# Editing an antibody Fv against a bacterial DUF2171 protein

Target, a bacterial DUF2171 domain-containing protein: MPDTSQIKEHMDVISSDKKTVGKVDHLEGADKIKLTKQSSPDGDHHHFIPVAWIDHVDQHVHLTKSGADITAHWEHEGRK

Starting antibody Fv, heavy and light variable domains: VH: QVQLQQSGAELVKPGASVKLSCKASGYTFTRLSMNWVRQRPEQGLEWIGWINPYNGLTQYNEKFKGKATLTTDTSSSTAYMQLSRLTSEDSAVYFCARTGSLGGLDYWGQGTLVTVSA VL: DIVMTQSPATLSVTPGDRVSLSCRASQSIRYDVHWYQQKSHESPRLLIKYAFFRESGIPSRFSGSGSGSDFTLSINSVEPEDVGVYYCQNYSDTQITFGAGTKLELK

Predicted complex (target, then binder):
Amino acid sequence: MPDTSQIKEHMDVISSDKKTVGKVDHLEGADKIKLTKQSSPDGDHHHFIPVAWIDHVDQHVHLTKSGADITAHWEHEGRK
Amino acid sequence: QVQLQQSGAELVKPGASVKLSCKASGYTFTRLSMNWVRQRPEQGLEWIGWINPYNGLTQYNEKFKGKATLTTDTSSSTAYMQLSRLTSEDSAVYFCARTGSLGGLDYWGQGTLVTVSA
Amino acid sequence: DIVMTQSPATLSVTPGDRVSLSCRASQSIRYDVHWYQQKSHESPRLLIKYAFFRESGIPSRFSGSGSGSDFTLSINSVEPEDVGVYYCQNYSDTQITFGAGTKLELK
């Protein structure tokens, strides 16, 4: 299972097809990564990805899913 | 208390179209994608497609392209699937199912029976 | 597209048996598999996420294992209420694929 101990604020999050999908805002509980608002298409909402999508962590957080998969199914913070 | 409430059974003739609904409650509808799944007794579960109600993006199983059209109405928290040019092979139970925030299809509607009969 | 192959098609058991249901992917999917239970006349119910993680409210007798292309759902002591069909499911490249299911029935 993915080790989240090396994940830090502002790390880039990289898809399996090597696209930058966003930056870490923080870990949300034990099981999600909250991405910065600037990482969203509208610049105004957070998205969340499950830690289960992590492939490995080095200077970046690398995911097992393509950019298309991530943006299709990542949780949106919700509209006000 | 997440619920997906589906519309009632349909009896239709070959060549007709039908529009099924799936009303979501207990969560913010635009946060998560909605899936549709067909079940014929001998083929098990067949994924039809998903729709992201935040941005309207869809993806379809190639088998159902041209057959199914997915839409949402975010003001009523309702997902829709229109099935076109129905044949007897389309007789099945159709489920809506939500993509969970931690993965998997975590909540399912009760299913809608569609019967296509001459 | 990825094909998910489940075996056996039907498994007849006695309450208390330890059973294993197999799911094989046509290519490596790491641990990107989910398991569902469907009882007669009911909607499917999510059991296991990502090969290993039991969904909230699922009894501890259910467990998942495997990685790559070979996955197993285990029930360590079958109860009569476990009768139903079990499906594995992969989600990759924006597509969702189900296996054909394994029917679990009592002898």
């Amino acid at each position: 299972m993915p080790d989240t101990s090396q994940i830090k604020e502002h790390m880039d999050v990289i898809s399996s097809d090597k696209k930058t999908v966003g930056k870490v805002d923080h870990l949300e509980g034990a099981d999600k990564i909250k991405l910065t608002k600037q990482s969203s298409p509208d610049g105004d909402h957070h998205h969340f990805i499950p830690v289960a999508w992590i492939d490995h962590v080095d200077q970046h957080v690398h995911l097992t899913k393509s950019g298309a998969d991530i943006t299709a199914h990542w949780e949106h913070e919700g509209r006000k | 208390q997440v619920q997906l409430q589906q519309s009632g059974a349909e009896l239709v003739k070959p060549g007709a179209s039908v529009k099924l609904s799936c009303k979501a409650s207990g969560y913010t509808f635009t946060r998560l994608s909605m899936n549709w799944v067909r079940q014929r007794p001998e083929q098990g579960l067949e994924w039809i497609g998903w729709i992201n109600p935040y941005n309207g993006l869809t993806q379809y199983n190639e088998k159902f392209k041209g057959k199914a059209t997915l839409t949402t109405d975010t003001s009523s928290s309702t997902a829709y699937m229109q099935l076109s040019r129905l044949t007897s092979e389309d007789s099945a139970v159709y489920f809506c199912a939500r993509t969970g925030s931690l993965g998997g299809l975590d909540y399912w509607g009760q299913g809608t029976l569609v019967t296509v009969s001459a | 597209d990825i094909v998910m192959t489940q075996s056996p098609a039907t498994l007849s058991v006695t309450p208390g048996d330890r059973v294993s249901l197999s799911c094989r992917a046509s290519q490596s999917i790491r641990y990107d598999v989910h398991w569902y239970q469907q009882k007669s006349h009911e909607s499917p119910r999510l059991l296991i996420k990502y090969a290993f993680f039991r969904e909230s409210g699922i009894p501890s007798r259910f467990s998942g294992s495997g990685s790559g292309s070979d996955f197993t759902l285990s029930i360590n002591s079958v109860e009569p209420e476990d009768v139903g069909v079990y499906y594995c499911q992969n989600y990759s490249d924006t597509q969702i694929t189900f296996g054909a299911g394994t029917k679990l029935e009592l002898k």

Residues are numbered sequentially along each chain, without a standard antibody scheme. All structures here were modeled, so every effect on binding is a prediction rather than a measurement.

The site combined helical residues, including target A52, W53, D69, A72 and H73, with strand residues D31 and K32 and nearby loops. The heavy chain met the stretch from target A72 to E77, along with D31, K32 and D42. The light chain reached target M1, A52 to D55, and T64 to H73. Each trial edited the reference, meaning the best design so far.

## Trial 1: heavy R to K at position 31, light D to A at position 93

Heavy R31 lay against target E75, H76 and E77, forming a salt bridge with E75 and hydrogen bonds to the backbone of H76 and E77. Light D93 hydrogen-bonded through its backbone to target D69.

Predicted binding was weaker, and the variant could not be placed reliably. Lysine keeps the charge but lacks arginine's broad, hydrogen-bonding guanidinium group, which may have mattered, though either edit could have been responsible.

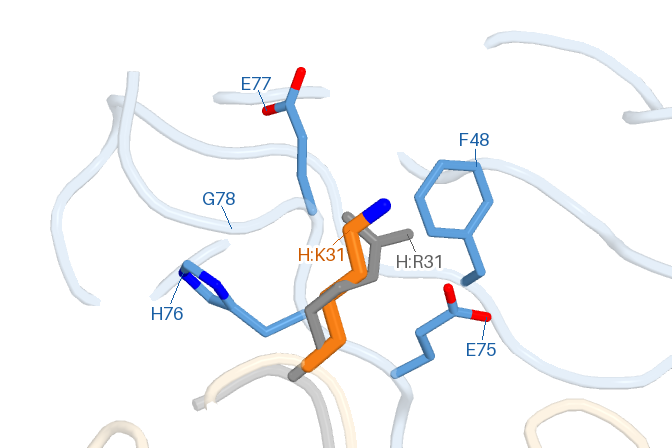
Heavy R to K at position 31 near target E75, H76 and E77, with the old side chain gray, the new one orange and target residues blue. Dashes in these pictures mark polar contacts in a single prediction; the text counts only contacts that most of the models share.

## Trial 2: light Y to H at position 50, light F to L at position 53

Light Y50 rested on target A52 and W53 and hydrogen-bonded to W53. Light F53 touched target M1.

Predicted affinity decreased, with no dependable model of the complex. Both replacements are smaller, so they may have covered this largely nonpolar patch less well.

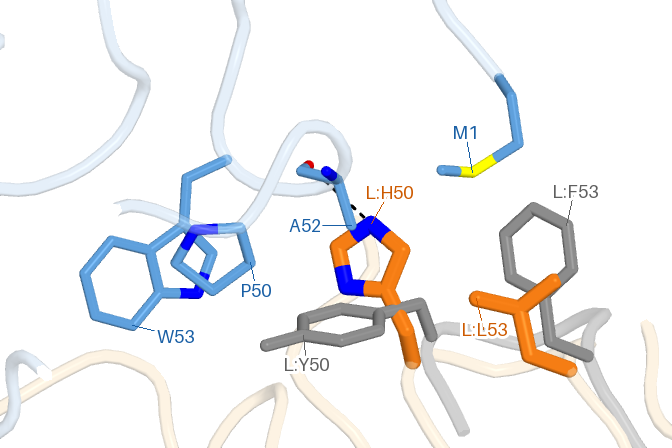
Light Y to H at position 50 and F to L at position 53, with target M1, A52 and W53.

## Trial 3: light Y to F at position 31, light Y to W at position 50

Light Y31 hydrogen-bonded to the backbone of target A52, while light Y50 contacted A52 and W53.

The pair was predicted to be deleterious, and the binding arrangement became uncertain. Both positions stayed aromatic but lost their hydroxyls, suggesting that a ring alone may not suffice at one or both.

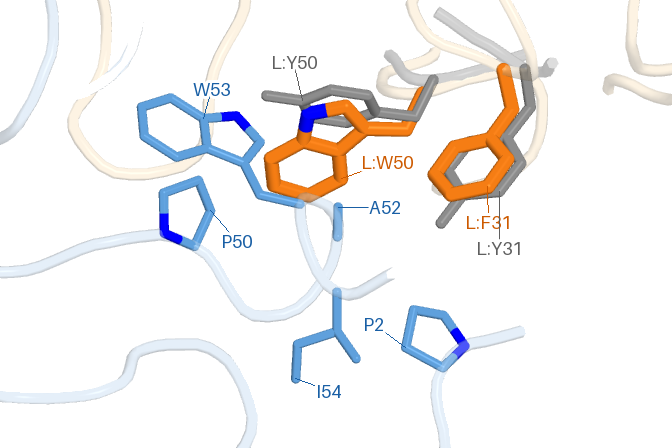
Light Y to F at position 31 and Y to W at position 50, near target A52 and W53.

## Trial 4: heavy R to H at position 31, heavy L to T at position 102

Heavy R31 paired with target E75, and heavy L102 leaned on target D31 and K32.

These edits were predicted to diminish binding and left no trustworthy pose. Histidine is shorter than arginine and mostly uncharged, while threonine offers less nonpolar surface than leucine. Either difference could have loosened the fit.

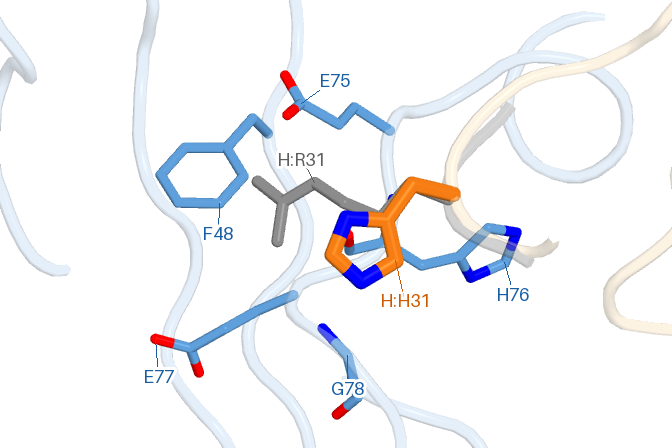
Heavy R to H at position 31, beside target E75, H76 and E77.

## Trial 5: heavy S to A at position 101

Heavy S101 hydrogen-bonded to target K32 and touched E75.

Predicted affinity fell, and the complex could not be modeled with confidence. This edit removed only a hydroxyl, so that polar group probably helped the starting design sit between two charged target residues.

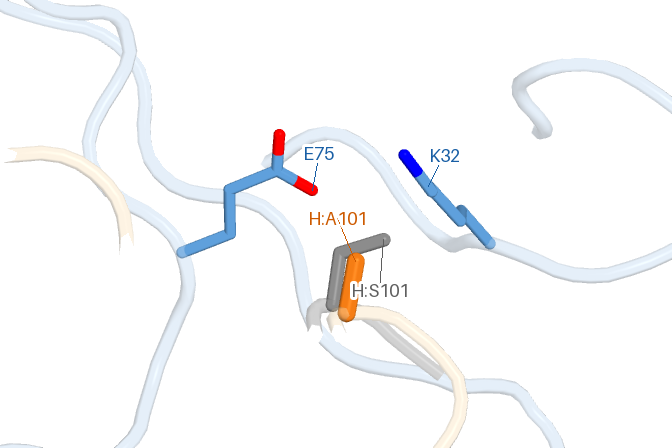
Heavy S to A at position 101, with target K32 and E75.

## Trial 6: heavy R to K at position 31, light T to P at position 94

Heavy R31 held target E75 to E77. Light T94 touched target A68 and D69 and made a backbone hydrogen bond to D69.

Predicted binding was weaker, with no settled placement. Proline has no backbone NH to donate and restricts loop shape, a plausible cost that could not be separated from losing the arginine.

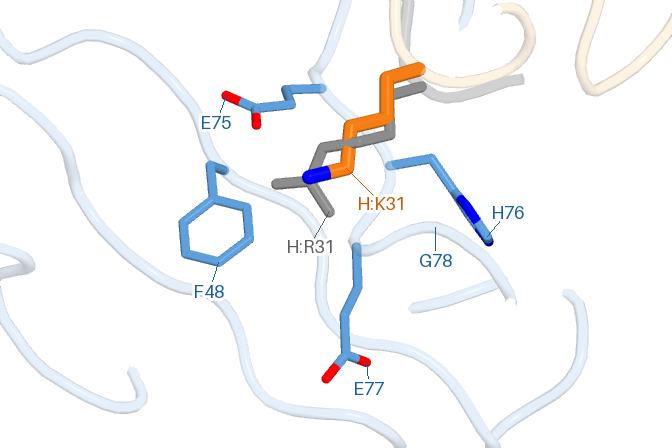
Heavy R to K at position 31, alongside target E75 to G78.

## Trial 7: heavy S to T at position 33, light R to H at position 30

Heavy S33 hydrogen-bonded to the backbone of target A72. Light R30 formed a salt bridge with target D55 and rested on T64.

Predicted affinity increased, and this variant became the reference. Heavy T33 kept the bond to A72 and added packing against target H73. Light H30 still touched T64 but gave up the salt bridge. Elsewhere, heavy T99 gained a hydrogen bond to H73, and light Y91 a backbone hydrogen bond to target K65.

Threonine retains serine's hydroxyl and adds a methyl group, which may have tightened the fit around H73. Neither edit was tested alone, so the credit belongs to the pair.

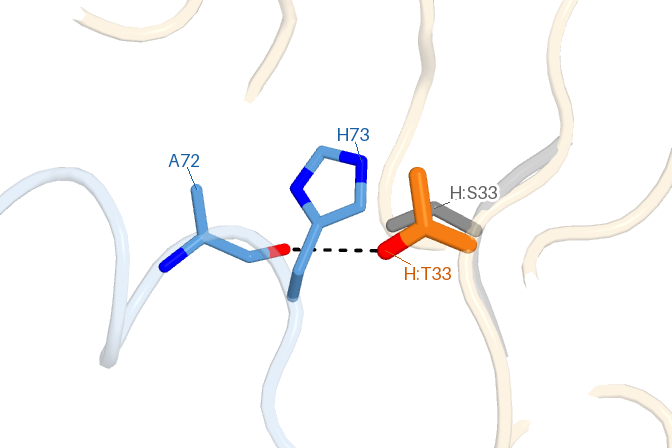
Heavy S to T at position 33, with target A72 and H73.

## Trial 8: heavy P to T at position 53

Heavy P53 had no lasting contact with the target.

The edit was predicted to be beneficial and was carried forward. Heavy T53 made no steady contact either, so contacts did not explain the gain. Replacing proline may have relaxed the loop bearing heavy N52 and Y54, which in the starting design hydrogen-bonded to target A72 and D42, respectively.

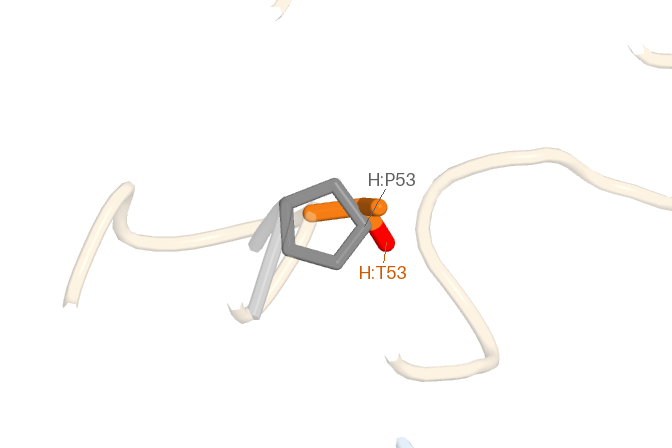
Heavy P to T at position 53, with no target residue close enough to draw.

## Trial 9: heavy R to Y at position 31, light Y to I at position 31

Heavy R31 kept its hold on target E75 to E77, although it also lay near the positive charge of target K32. Light Y31 hydrogen-bonded to the backbone of target A52.

Predicted affinity decreased sharply, and no reliable pose emerged. Tyrosine cannot form a salt bridge and isoleucine has no hydrogen-bonding side chain, so both chains may have lost a polar attachment.

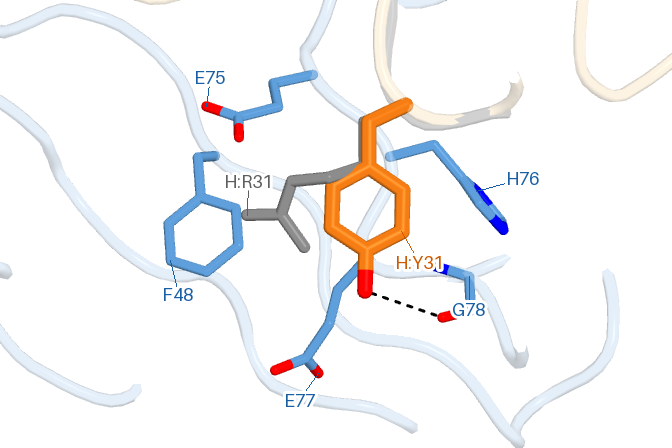
Heavy R to Y at position 31, near target E75, H76 and E77.

## Trial 10: heavy N to S at position 55, light I to V at position 96

Neither heavy N55 nor light I96 touched the target consistently.

Together the edits were predicted to boost binding, and both entered the reference. The smaller replacements also lacked steady contacts, leaving the gain unexplained. An indirect effect on loop shape was possible, but could not be assigned to either edit.

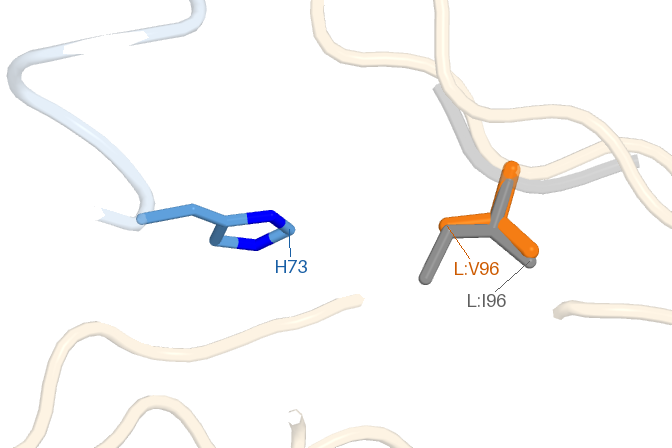
Light I to V at position 96, with target H73.

## Trial 11: light D to S at position 32, light D to L at position 93

Light D32 formed a salt bridge with target K65. Light D93 made a backbone hydrogen bond to target D69, despite the two negative charges lying close together.

Predicted binding was much weaker, and the variant lacked a convincing placement. Any relief of repulsion near D69 may have been outweighed by losing the K65 partner. However, both trials that replaced light D93 fared poorly, so that aspartate may also have mattered.

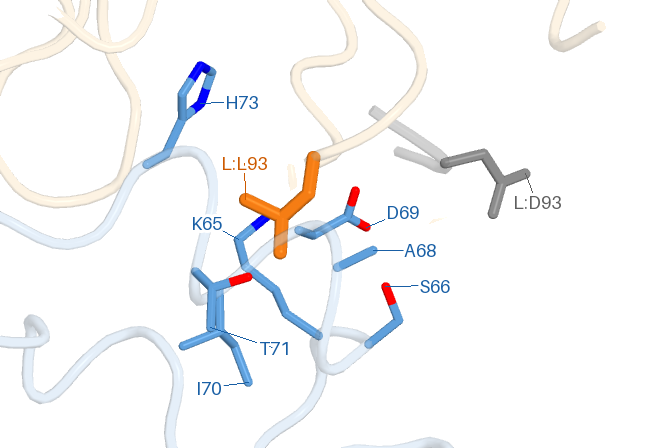
Light D to L at position 93 near target K65, A68 and D69, with the variant laid onto the earlier design's pose.

## Trial 12: heavy R to D at position 31, light Y to L at position 50

Heavy R31 was paired with target E75, and light Y50 with target A52 and W53.

The combination was predicted to be strongly deleterious, and its pose was unresolved. Aspartate would put a negative charge beside E75 and E77, while leucine could not reproduce the hydrogen bond to W53. Both plausibly contributed.

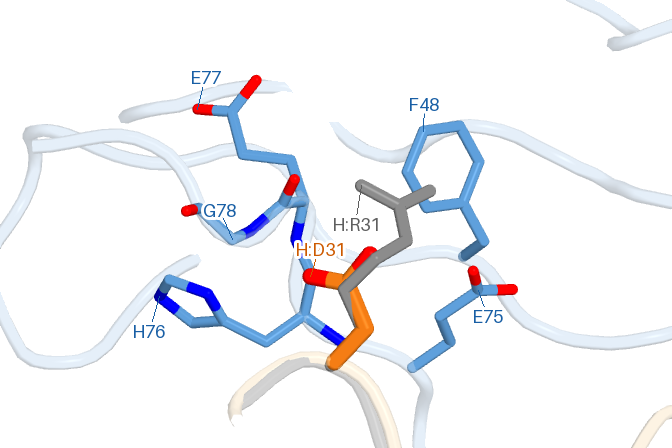
Heavy R to D at position 31 near target E75, H76 and E77, with the variant laid onto the earlier design's pose.

## Trial 13: heavy R to N at position 31, heavy T to N at position 33

Heavy R31 spanned target E75 to E77. Heavy T33 hydrogen-bonded to the backbone of target A72 and pressed against H73.

Predicted affinity dropped steeply. Heavy N31 still hydrogen-bonded to the backbone of target H76, but the salt bridge, the E77 bond and the packing were gone. Heavy N33 kept the A72 bond without packing on H73. Heavy T28 also lost target G78, and light Y91 its bond to the backbone of target D69. Hydrogen bonding alone apparently could not replace the charge and close fit.

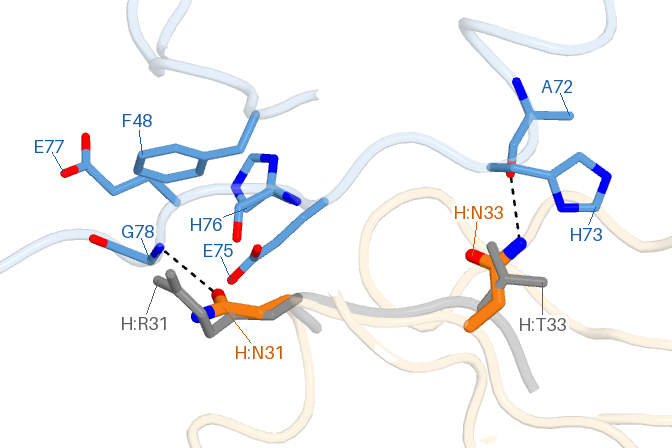
Heavy R to N at position 31 and T to N at position 33, with target A72, H73 and E75 to E77.

## Trial 14: heavy S to T at position 101, light Y to H at position 50

By now heavy S101 only grazed target K32, P50 and E75. Light Y50 still lay on target A52 and W53, hydrogen-bonding to the latter.

These edits were predicted to diminish binding greatly, and no credible pose was found. Histidine may have fallen short of tyrosine's reach. Position 101 may also have needed serine's combination of small size and a hydroxyl, since alanine had fared poorly too.

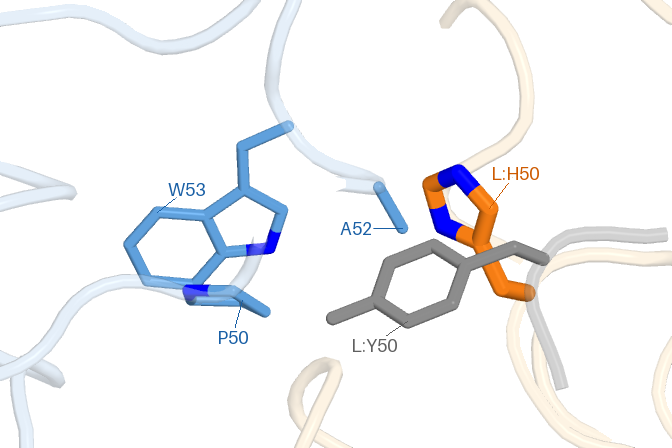
Light Y to H at position 50, with target P50, A52 and W53.

## Trial 15: heavy R to Y at position 31

Heavy R31 again began with its salt bridge to target E75 and its bonds to the H76 and E77 backbone.

Predicted binding was far weaker. The pose shifted, and heavy Y31 rested on target H76 and R79 without those polar bonds. Heavy T28, L32 and W50 lost their packing on target G78, E75 and A72, respectively. New contacts, from heavy S101 to target E75, heavy L102 to P50 and light Y31 to P2, did not compensate. As a single edit, this was the clearest sign that the arginine helped position the whole antibody.

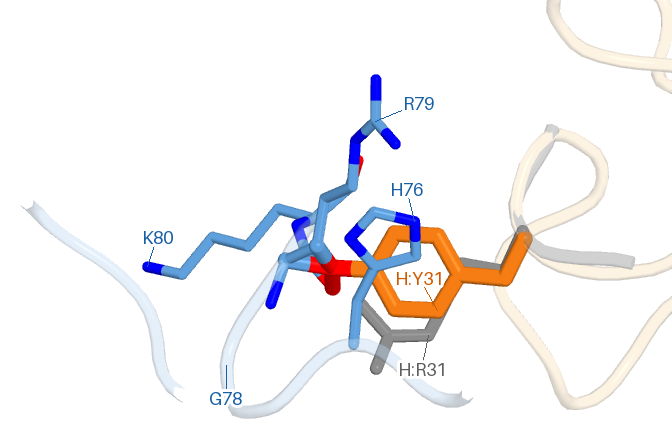
Heavy R to Y at position 31 near target H76 and R79, with the old binder laid onto the new pose.

## Trial 16: heavy R to K at position 31, light Y to R at position 50

Heavy R31 engaged target E75 to E77, and light Y50 covered target A52 and W53.

Predicted affinity decreased substantially, with no secure placement. Lysine may again have been an incomplete substitute for arginine, and the light-chain edit put a flexible, charged side chain against a largely nonpolar patch.

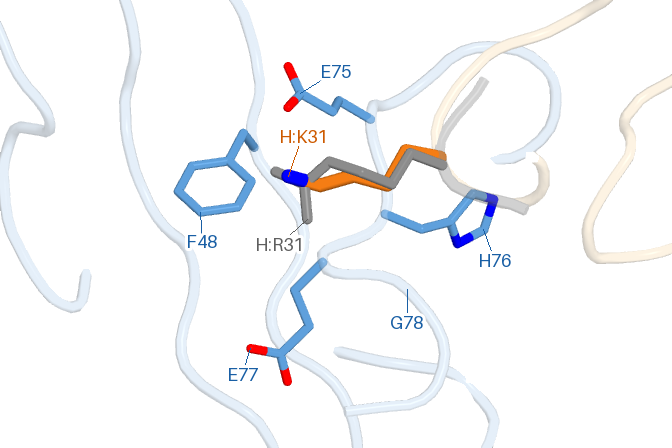
Heavy R to K at position 31, with target F48 and E75 to G78.

## The final design

The best design came from trial 10. It carried heavy T33, T53 and S55 with light H30 and V96. Its predicted binding was much stronger than that of the start, and its interface was modeled with confidence.

Final sequences: VH: QVQLQQSGAELVKPGASVKLSCKASGYTFTRLTMNWVRQRPEQGLEWIGWINTYSGLTQYNEKFKGKATLTTDTSSSTAYMQLSRLTSEDSAVYFCARTGSLGGLDYWGQGTLVTVSA VL: DIVMTQSPATLSVTPGDRVSLSCRASQSIHYDVHWYQQKSHESPRLLIKYAFFRESGIPSRFSGSGSGSDFTLSINSVEPEDVGVYYCQNYSDTQVTFGAGTKLELK

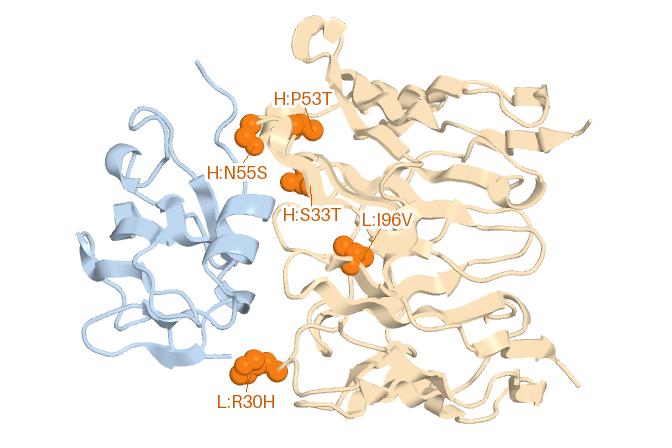
The final complex, with the target pale blue, the binder pale orange and side chains that differ from the start as orange spheres.

## What this target wants from a binder

The predictions most clearly favored arginine at heavy 31, pairing with target E75 and bonding to the neighboring backbone. Every variant that replaced it fared worse, even with lysine, although only tyrosine was tested alone.

Around target A72 and H73, the favored design offered a small, branched hydroxyl side chain at heavy 33, supported by heavy W50, N52 and T99 and light Y91. The predictions also favored tyrosine at light 50 against target A52 and W53, and an acid at light 32 opposite target K65, though both were only changed in pairs. Light D93 and T94 supplied backbone bonds to target D69, while heavy S101 and L102 were best left as they were.

The models argued against placing an acid near target E75, a charge against W53 or a proline at light 94. The salt bridge to target D55 appeared dispensable. Predicted gains came from keeping the main contacts while making modest edits around them, including at loop positions with no steady target contact.